Target, a DUF1697 domain-containing protein from Streptococcus: MQRYLLLLRGINLGKQNKVIMPELREQLEKIGLEEVSSYINTGNLFFSSEENQSDIEKKITDVLSLHYDFSIPFVVIERSLILTESLPIWWEDSAKRKDALFYLPGTTKQTIEALIEDWELVDEDFLIGETALFWRVREEANAKQTAHSKKIMTKPFNQMVTLRNANTFNKLISLAKEK

Starting minibinder: MTNEEILQKSFEVFGLADLYGEKQDQIEKAAMESAKDQEEAEKMYEKGMSELFEELRKKLEALQ

The predicted pose of the binder on its target:
């Protein structure tokens, strides 16, 4: 029995891409995922399963496509991978902004590294982790001039990741430790 | 304009990446501290985020 984090991209954007969280949790339980829980309604779920991860992912793909008429990209991450992630030394420092950008399926560290190597950074830092790209915009930055503002939310990069701010990321780590 | 497009343009135009994050954190904290159960917390968060997206949309429109 393994514990997993499920991260959905692009749901409940105000009133758009509506996903009713109790309904989603029930559907995930119906396909055999156990101890399904969620944190707020931006697509952060935990579950347990004895199945292999690729079968889990196929079942999640099927239930999402059956119940929603919009695309919901997602990533499934075993709890141990999240808990052993080496965070940047500056992760606890004060900053204008800190984000974890979790890789969606088909995205690798090497692909991310190749894309951002040519980006012009202005008062910002990143660390390419095993499960996510960690990014900060320093307090002194002019946010408009940063790659964070210019690049992260644009194609193709924004389709390769799903973003969580540092407050949410830290809460997810805390919840992962409890289960 | 979709809310994803609103976020992208807000980052580009206002340049205050943490403005959205700070408001999101405040909405999240208020929902988790005030709600009696998980369902109410989710409804409170959804309402707060919907209002935030409307605020951002109006700010972008005001620059037109």
């Amino acid at each position: 029995m393994q514990r997993y984090l499920l991260l959905l991209r692009g749901i409940n954007l105000g009133k758009q891409n509506k996903v009713i969280m109790p309904e989603l949790r029930e559907q995930l339980e119906k396909i055999g995922l156990e101890e399904v829980s969620s944190y707020i309604n931006t697509g952060n779920l935990f579950f347990s399963s004895e199945e292999n991860q690729s079968d889990i992912e196929k079942k999640i793909t099927d239930v999402l496509s059956l119940h929603y008429d919009f695309s919901i990209p997602f990533v499934v991450i075993e709890r141990s991978l999240i808990l052993t992630e080496s965070l940047p030394i500056w992760w606890e420092d004060s900053a204008k902004r800190k984000d974890a950008l979790f890789y969606l399926p088909g995205t690798t560290k090497q692909t991310i590294e190749a894309l951002i190597e040519d980006w012009e950074l202005v008062d910002e830092d990143f660390l390419i982790g095993e499960t996510a790209l960690f990014w900060r915009v320093r307090e002194e930055a002019n946010a408009k001039q940063t790659a964070h503002s210019k690049k992260i939310m644009t194609k193709p990069f924004n389709q390769m990741v799903t973003l969580r701010n540092a407050n949410t990321f830290n809460k997810l780590i805390s919840l992962a430790k409890e289960k | 304009m979709t809310n994803e497009e609103i976020l992208q343009k807000s980052f580009e135009v206002f340049g205050l990446a943490d403005l959205y994050g700070e408001k999101q954190d405040q909405i999240e904290k208020a929902a988790m501290e005030s709600a009696k159960d998980q369902e109410e917390a989710e409804k409170m968060y959804e309402k707060g985020m919907s209002e935030l997206f409307e605020e951002l949309r109006k700010k972008l429109e005001a620059l037109q």

All structures and binding effects described here were computed, and none should be taken as an experimental result.

## Step 1: G15Y and E46I

The binder's loop residue G15 grazed target A143 and K144, while E46, on helix 3, formed a salt bridge with target K18. The calculation disfavored the pair, and no reliable pose emerged. Isoleucine cannot pair with a lysine's charge, and tyrosine restricts a loop more than glycine, so either edit could have been responsible.

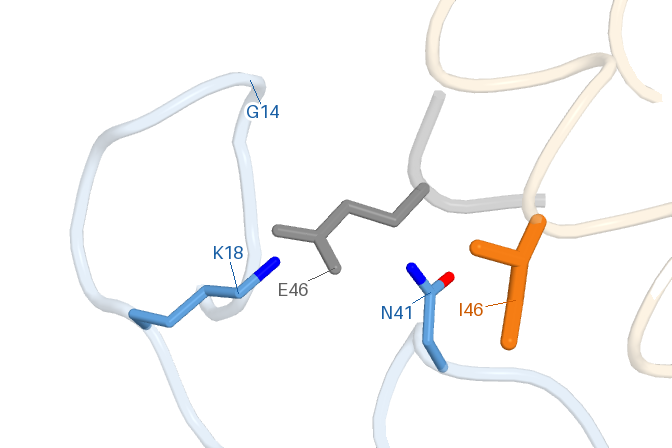
E46I near target G14, K18 and N41, with the old side chain gray, the new one orange and target residues blue. Throughout, dashed lines are the polar contacts of just the one model drawn; the text counts only contacts that most of the models share.

## Step 2: L16V

Binder L16, on helix 2, had no lasting contact with the target. Valine left predicted binding about the same, and the template was kept. The variant's placement was uncertain, but little had apparently depended on this leucine.

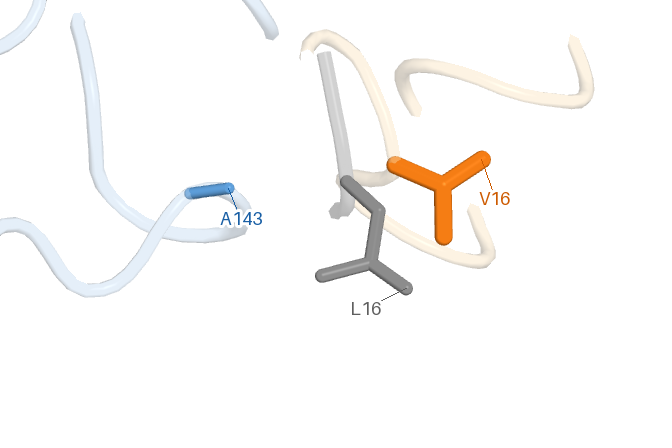
L16V beside target A143.

## Step 3: N3Q and Q38P

On helix 1, binder N3 nestled against target L13 and Q16, hydrogen-bonding to the L13 backbone and, through its own backbone, to Q16. Binder Q38 hydrogen-bonded to target S38. The variant was predicted to bind worse and could not be placed reliably. Glutamine may have overreached, or proline, lacking a polar side chain, may have lost the bonds to S38.

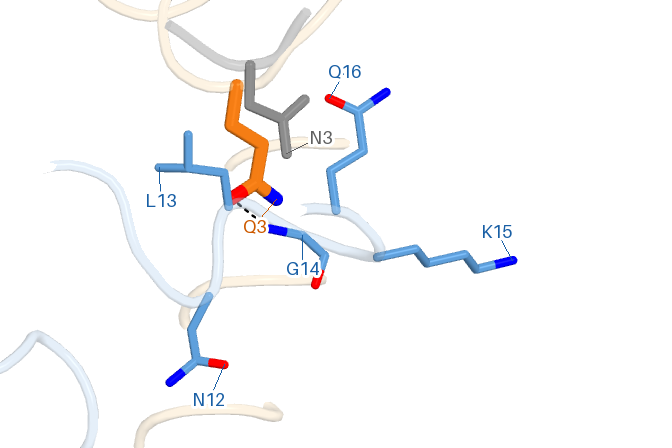
N3Q with the target loop from N12 to Q16.

## Step 4: F53R

Binder F53, on helix 3, rested against target L13. Arginine was disfavored by the calculation and gave no dependable pose. A flexible, charged side chain was probably a poor substitute for an aromatic ring covering a leucine.

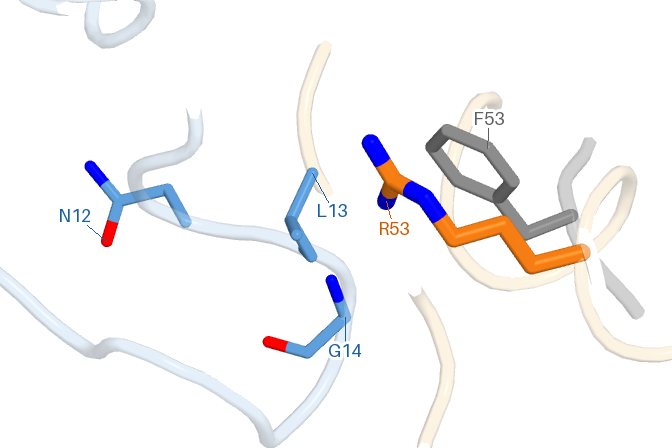
F53R with target N12, L13 and G14.

## Step 5: D18Y

Binder D18, on helix 2, lay against target K96 and R97. The calculation showed no real preference for tyrosine, so the template stayed. Y18 touched K96, where a ring against the lysine's hydrocarbon stem may have offset the loss of a complementary charge.

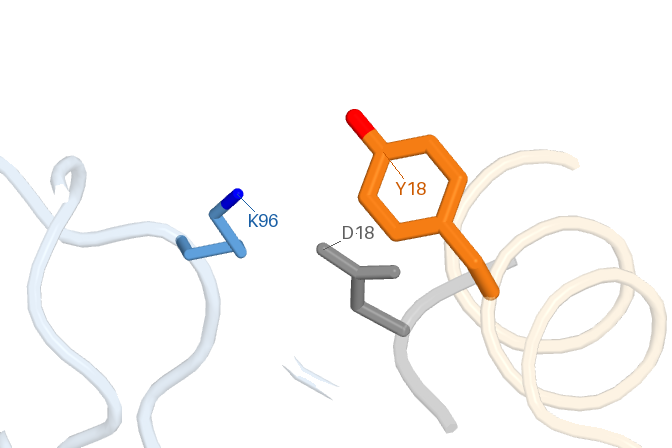
D18Y near target K96, with the old binder laid onto the new pose.

## Step 6: A17N and E28I

In binder helix 2, the backbone of A17 hydrogen-bonded to target R97, and E28 hydrogen-bonded to target Y39 and T168. This variant was predicted to bind better and became the template. N17 made a hydrogen bond to target H148, I28 only brushed Y39 and T168, and binder E46 gained contact with target K15. The new bond may have helped, or E28's bonds may not have repaid the cost of shielding its charge from water.

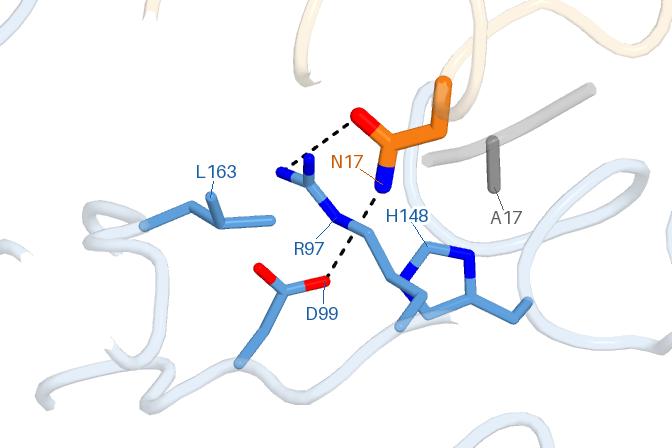
A17N among target R97, D99, H148 and L163.

## Step 7: E4D and Q38Y

Binder E4, initially paired with target R9, now only skimmed target L13, while binder Q38 still bonded to target S38. The calculation strongly disfavored these edits, leaving the pose unresolved. Aspartate suits helices less than glutamate, and tyrosine may have been too bulky beside S38.

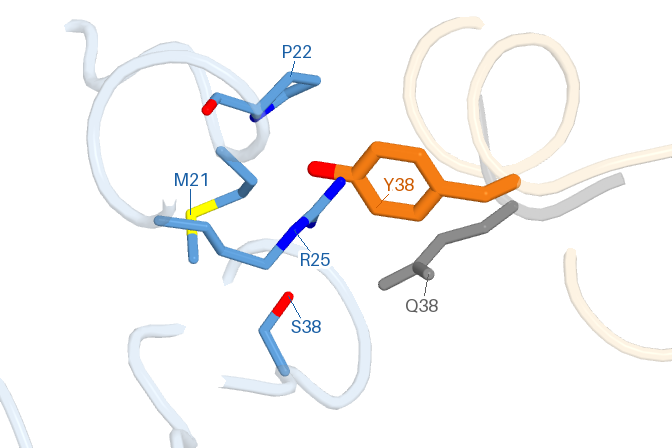
Q38Y near target M21, P22, R25 and S38, with the variant laid onto the earlier pose.

## Step 8: F14L and E46K

The binder's loop residue F14 lightly touched target K144, and binder E46 contacted target K15 and paired with K18. Predicted binding was far worse, with no trustworthy pose. A positive charge facing those lysines was a plausible cause, although F14L could have contributed.

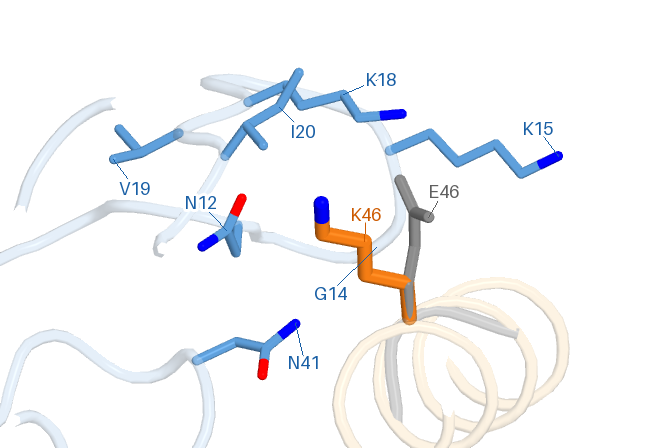
E46K near target K15, K18 and N41, with the variant laid onto the earlier pose.

## Step 9: E4M

Binder E4 sat at the fringe of target L13. Methionine was favored by the calculation and entered the template. M4 made fuller contact with L13, suggesting, as step 4 had, that this leucine preferred nonpolar neighbors.

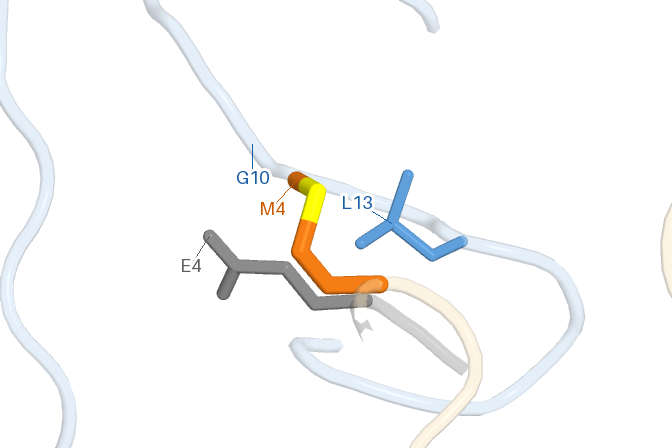
E4M with target G10 and L13.

## Step 10: D18Q and Y45R

Binder D18 now formed a salt bridge with target K96, though near the like charge of target E140. Binder Y45 leaned on target N41 and T42. The variant was predicted to bind far worse, and its position was uncertain. Since an uncharged residue at 18 had been tolerated on an earlier template, losing the Y45 ring seemed the likelier cause.

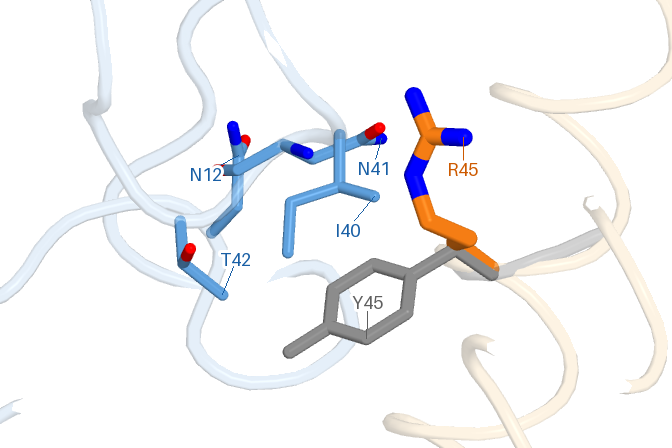
Y45R near target N12, I40, N41 and T42, with the variant laid onto the earlier pose.

## Step 11: N3Q and D18E

Binder N3 retained its bonds to target L13 and Q16, and binder D18 its bridge to target K96. Lengthening both side chains was strongly disfavored by the calculation, and no clear pose was found. The recurrence of N3Q hinted that asparagine's reach mattered, but the edit was never tried alone, and E18 might have come too near target E140.

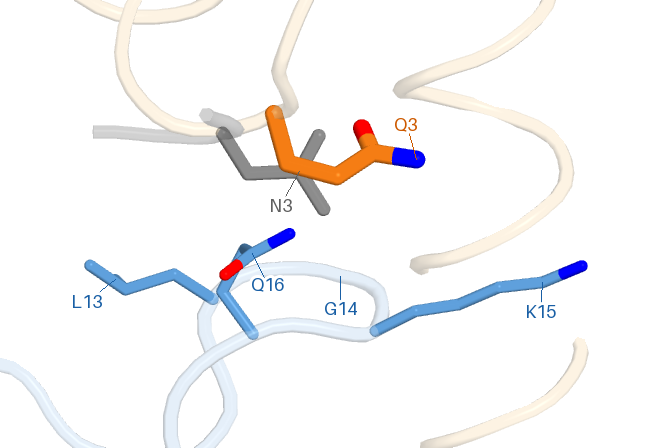
N3Q with target L13, G14, K15 and Q16.

## Step 12: F11M and F14P

Binder F11, on helix 1, lay against target M153, and binder F14 made glancing contact with target K144. Together the edits were predicted to bind far better, and both were carried forward. M11 kept the M153 contact and P14 settled against K144. Binder I28, M32 and E42 gained contacts with target T42, Y39 and I40, respectively, while binder F53 lost touch with target G14. A flexible methionine and a stiffer loop may have let the whole binder seat better.

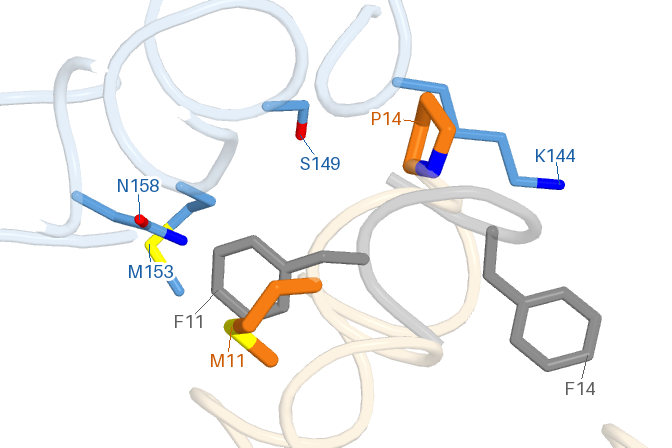
F11M and F14P with target K144, S149, M153 and N158, the old binder laid onto the new pose.

## Step 13: M4E and M11L

The binder's M4 and M11 covered target L13 and M153, respectively. The calculation disfavored their replacement by a wide margin. The binder adopted a different pose, with E4 bridging to target K96 and L11 grazing target N167. Losing nonpolar cover on L13 probably contributed, consistent with step 9, while leucine's share was unclear.

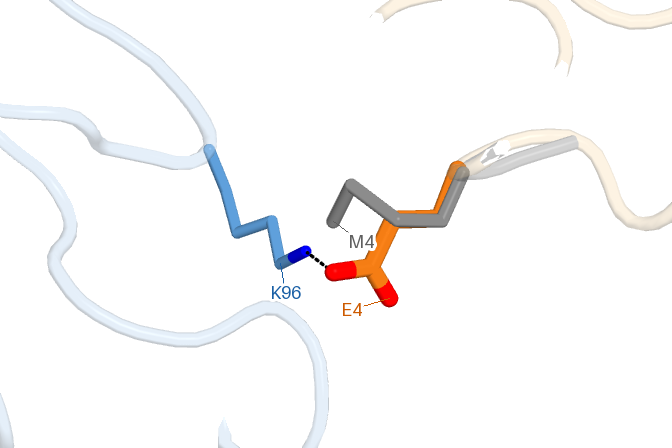
M4E near target K96, with the old binder laid onto the new pose.

## Step 14: G21L and Q38E

Binder G21, on helix 2, scarcely reached target R97, and binder Q38 hydrogen-bonded to the backbone of target S38 and I40. The pair was favored by the calculation and joined the template. L21 fitted against target R97, M153 and L163, while E38 touched target P22 and formed a salt bridge with target R25. Binder E42 gained a bridge to target K18 and binder Y45 reached target N12, though binder I28 and E42 lost some packing. Filling a gap and matching a charge could each have helped.

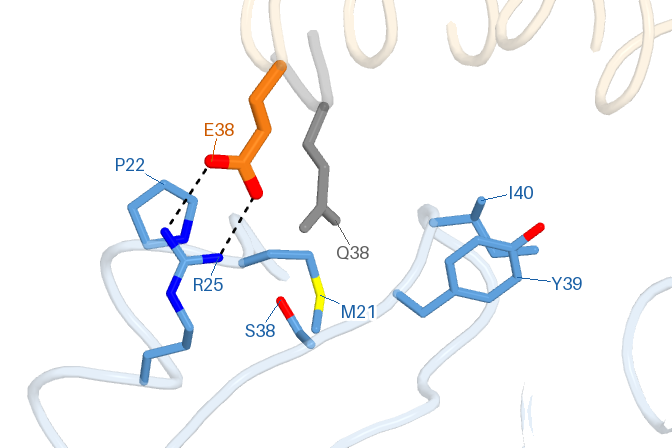
Q38E among target M21, P22, R25, S38, Y39 and I40.

## Step 15: E12Q and S50G

Binder E12 contacted target T154 and hydrogen-bonded to the backbone of target K155, while binder S50 brushed target G14 and K15. Predicted binding was essentially unchanged, and neither edit was kept. Q12 preserved the hydrogen bond, which evidently needed no charge, and G50 remained marginal beside G14.

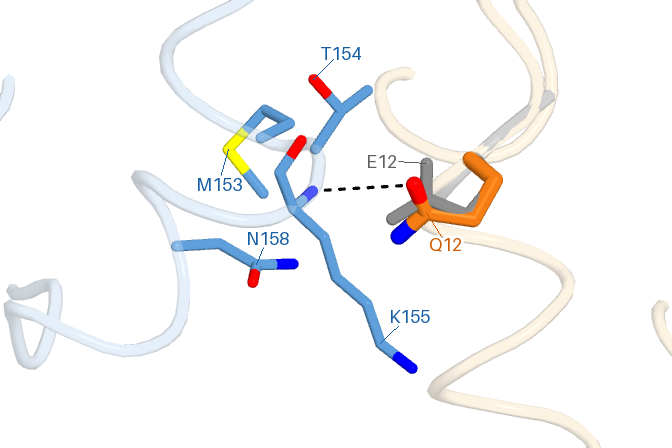
E12Q with target M153, T154, K155 and N158.

## What the target wants

The best design came from step 14, carried E4M, F11M, F14P, A17N, G21L, E28I and Q38E, and was predicted to bind far better than the start.

Final sequence: MTNMEILQKSMEVPGLNDLYLEKQDQIIKAAMESAKDEEEAEKMYEKGMSELFEELRKKLEALQ

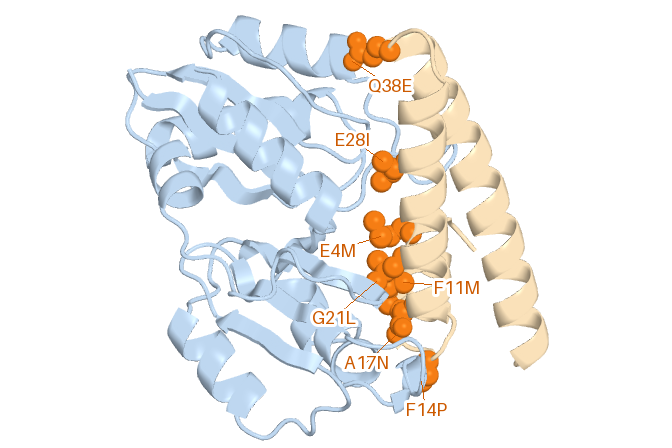
The final complex, with the target pale blue, the binder pale orange and side chains differing from the start as orange spheres.

The predictions favored nonpolar side chains over the target's hydrophobic patches: binder M4 and F53 on L13, and binder M11 and L21 around M153. Binder P14 met target K144, M32 met target Y39 and I40, and the Y45 ring met target N12 and N41. Short amides suited the polar sites, with binder N3 bonding to the target L13 backbone and N17 finally to target S149.

Acidic residues complemented the target's positive charges: binder D18, E22 and D25 at K96 and R97, E38 at R25, and E42 and E46 at K18. The predictions argued against charge at binder positions 4 and 53 and, less firmly because those edits came in pairs, against lengthening N3, arginine at 45, losing the acid at 46, and proline or tyrosine at 38.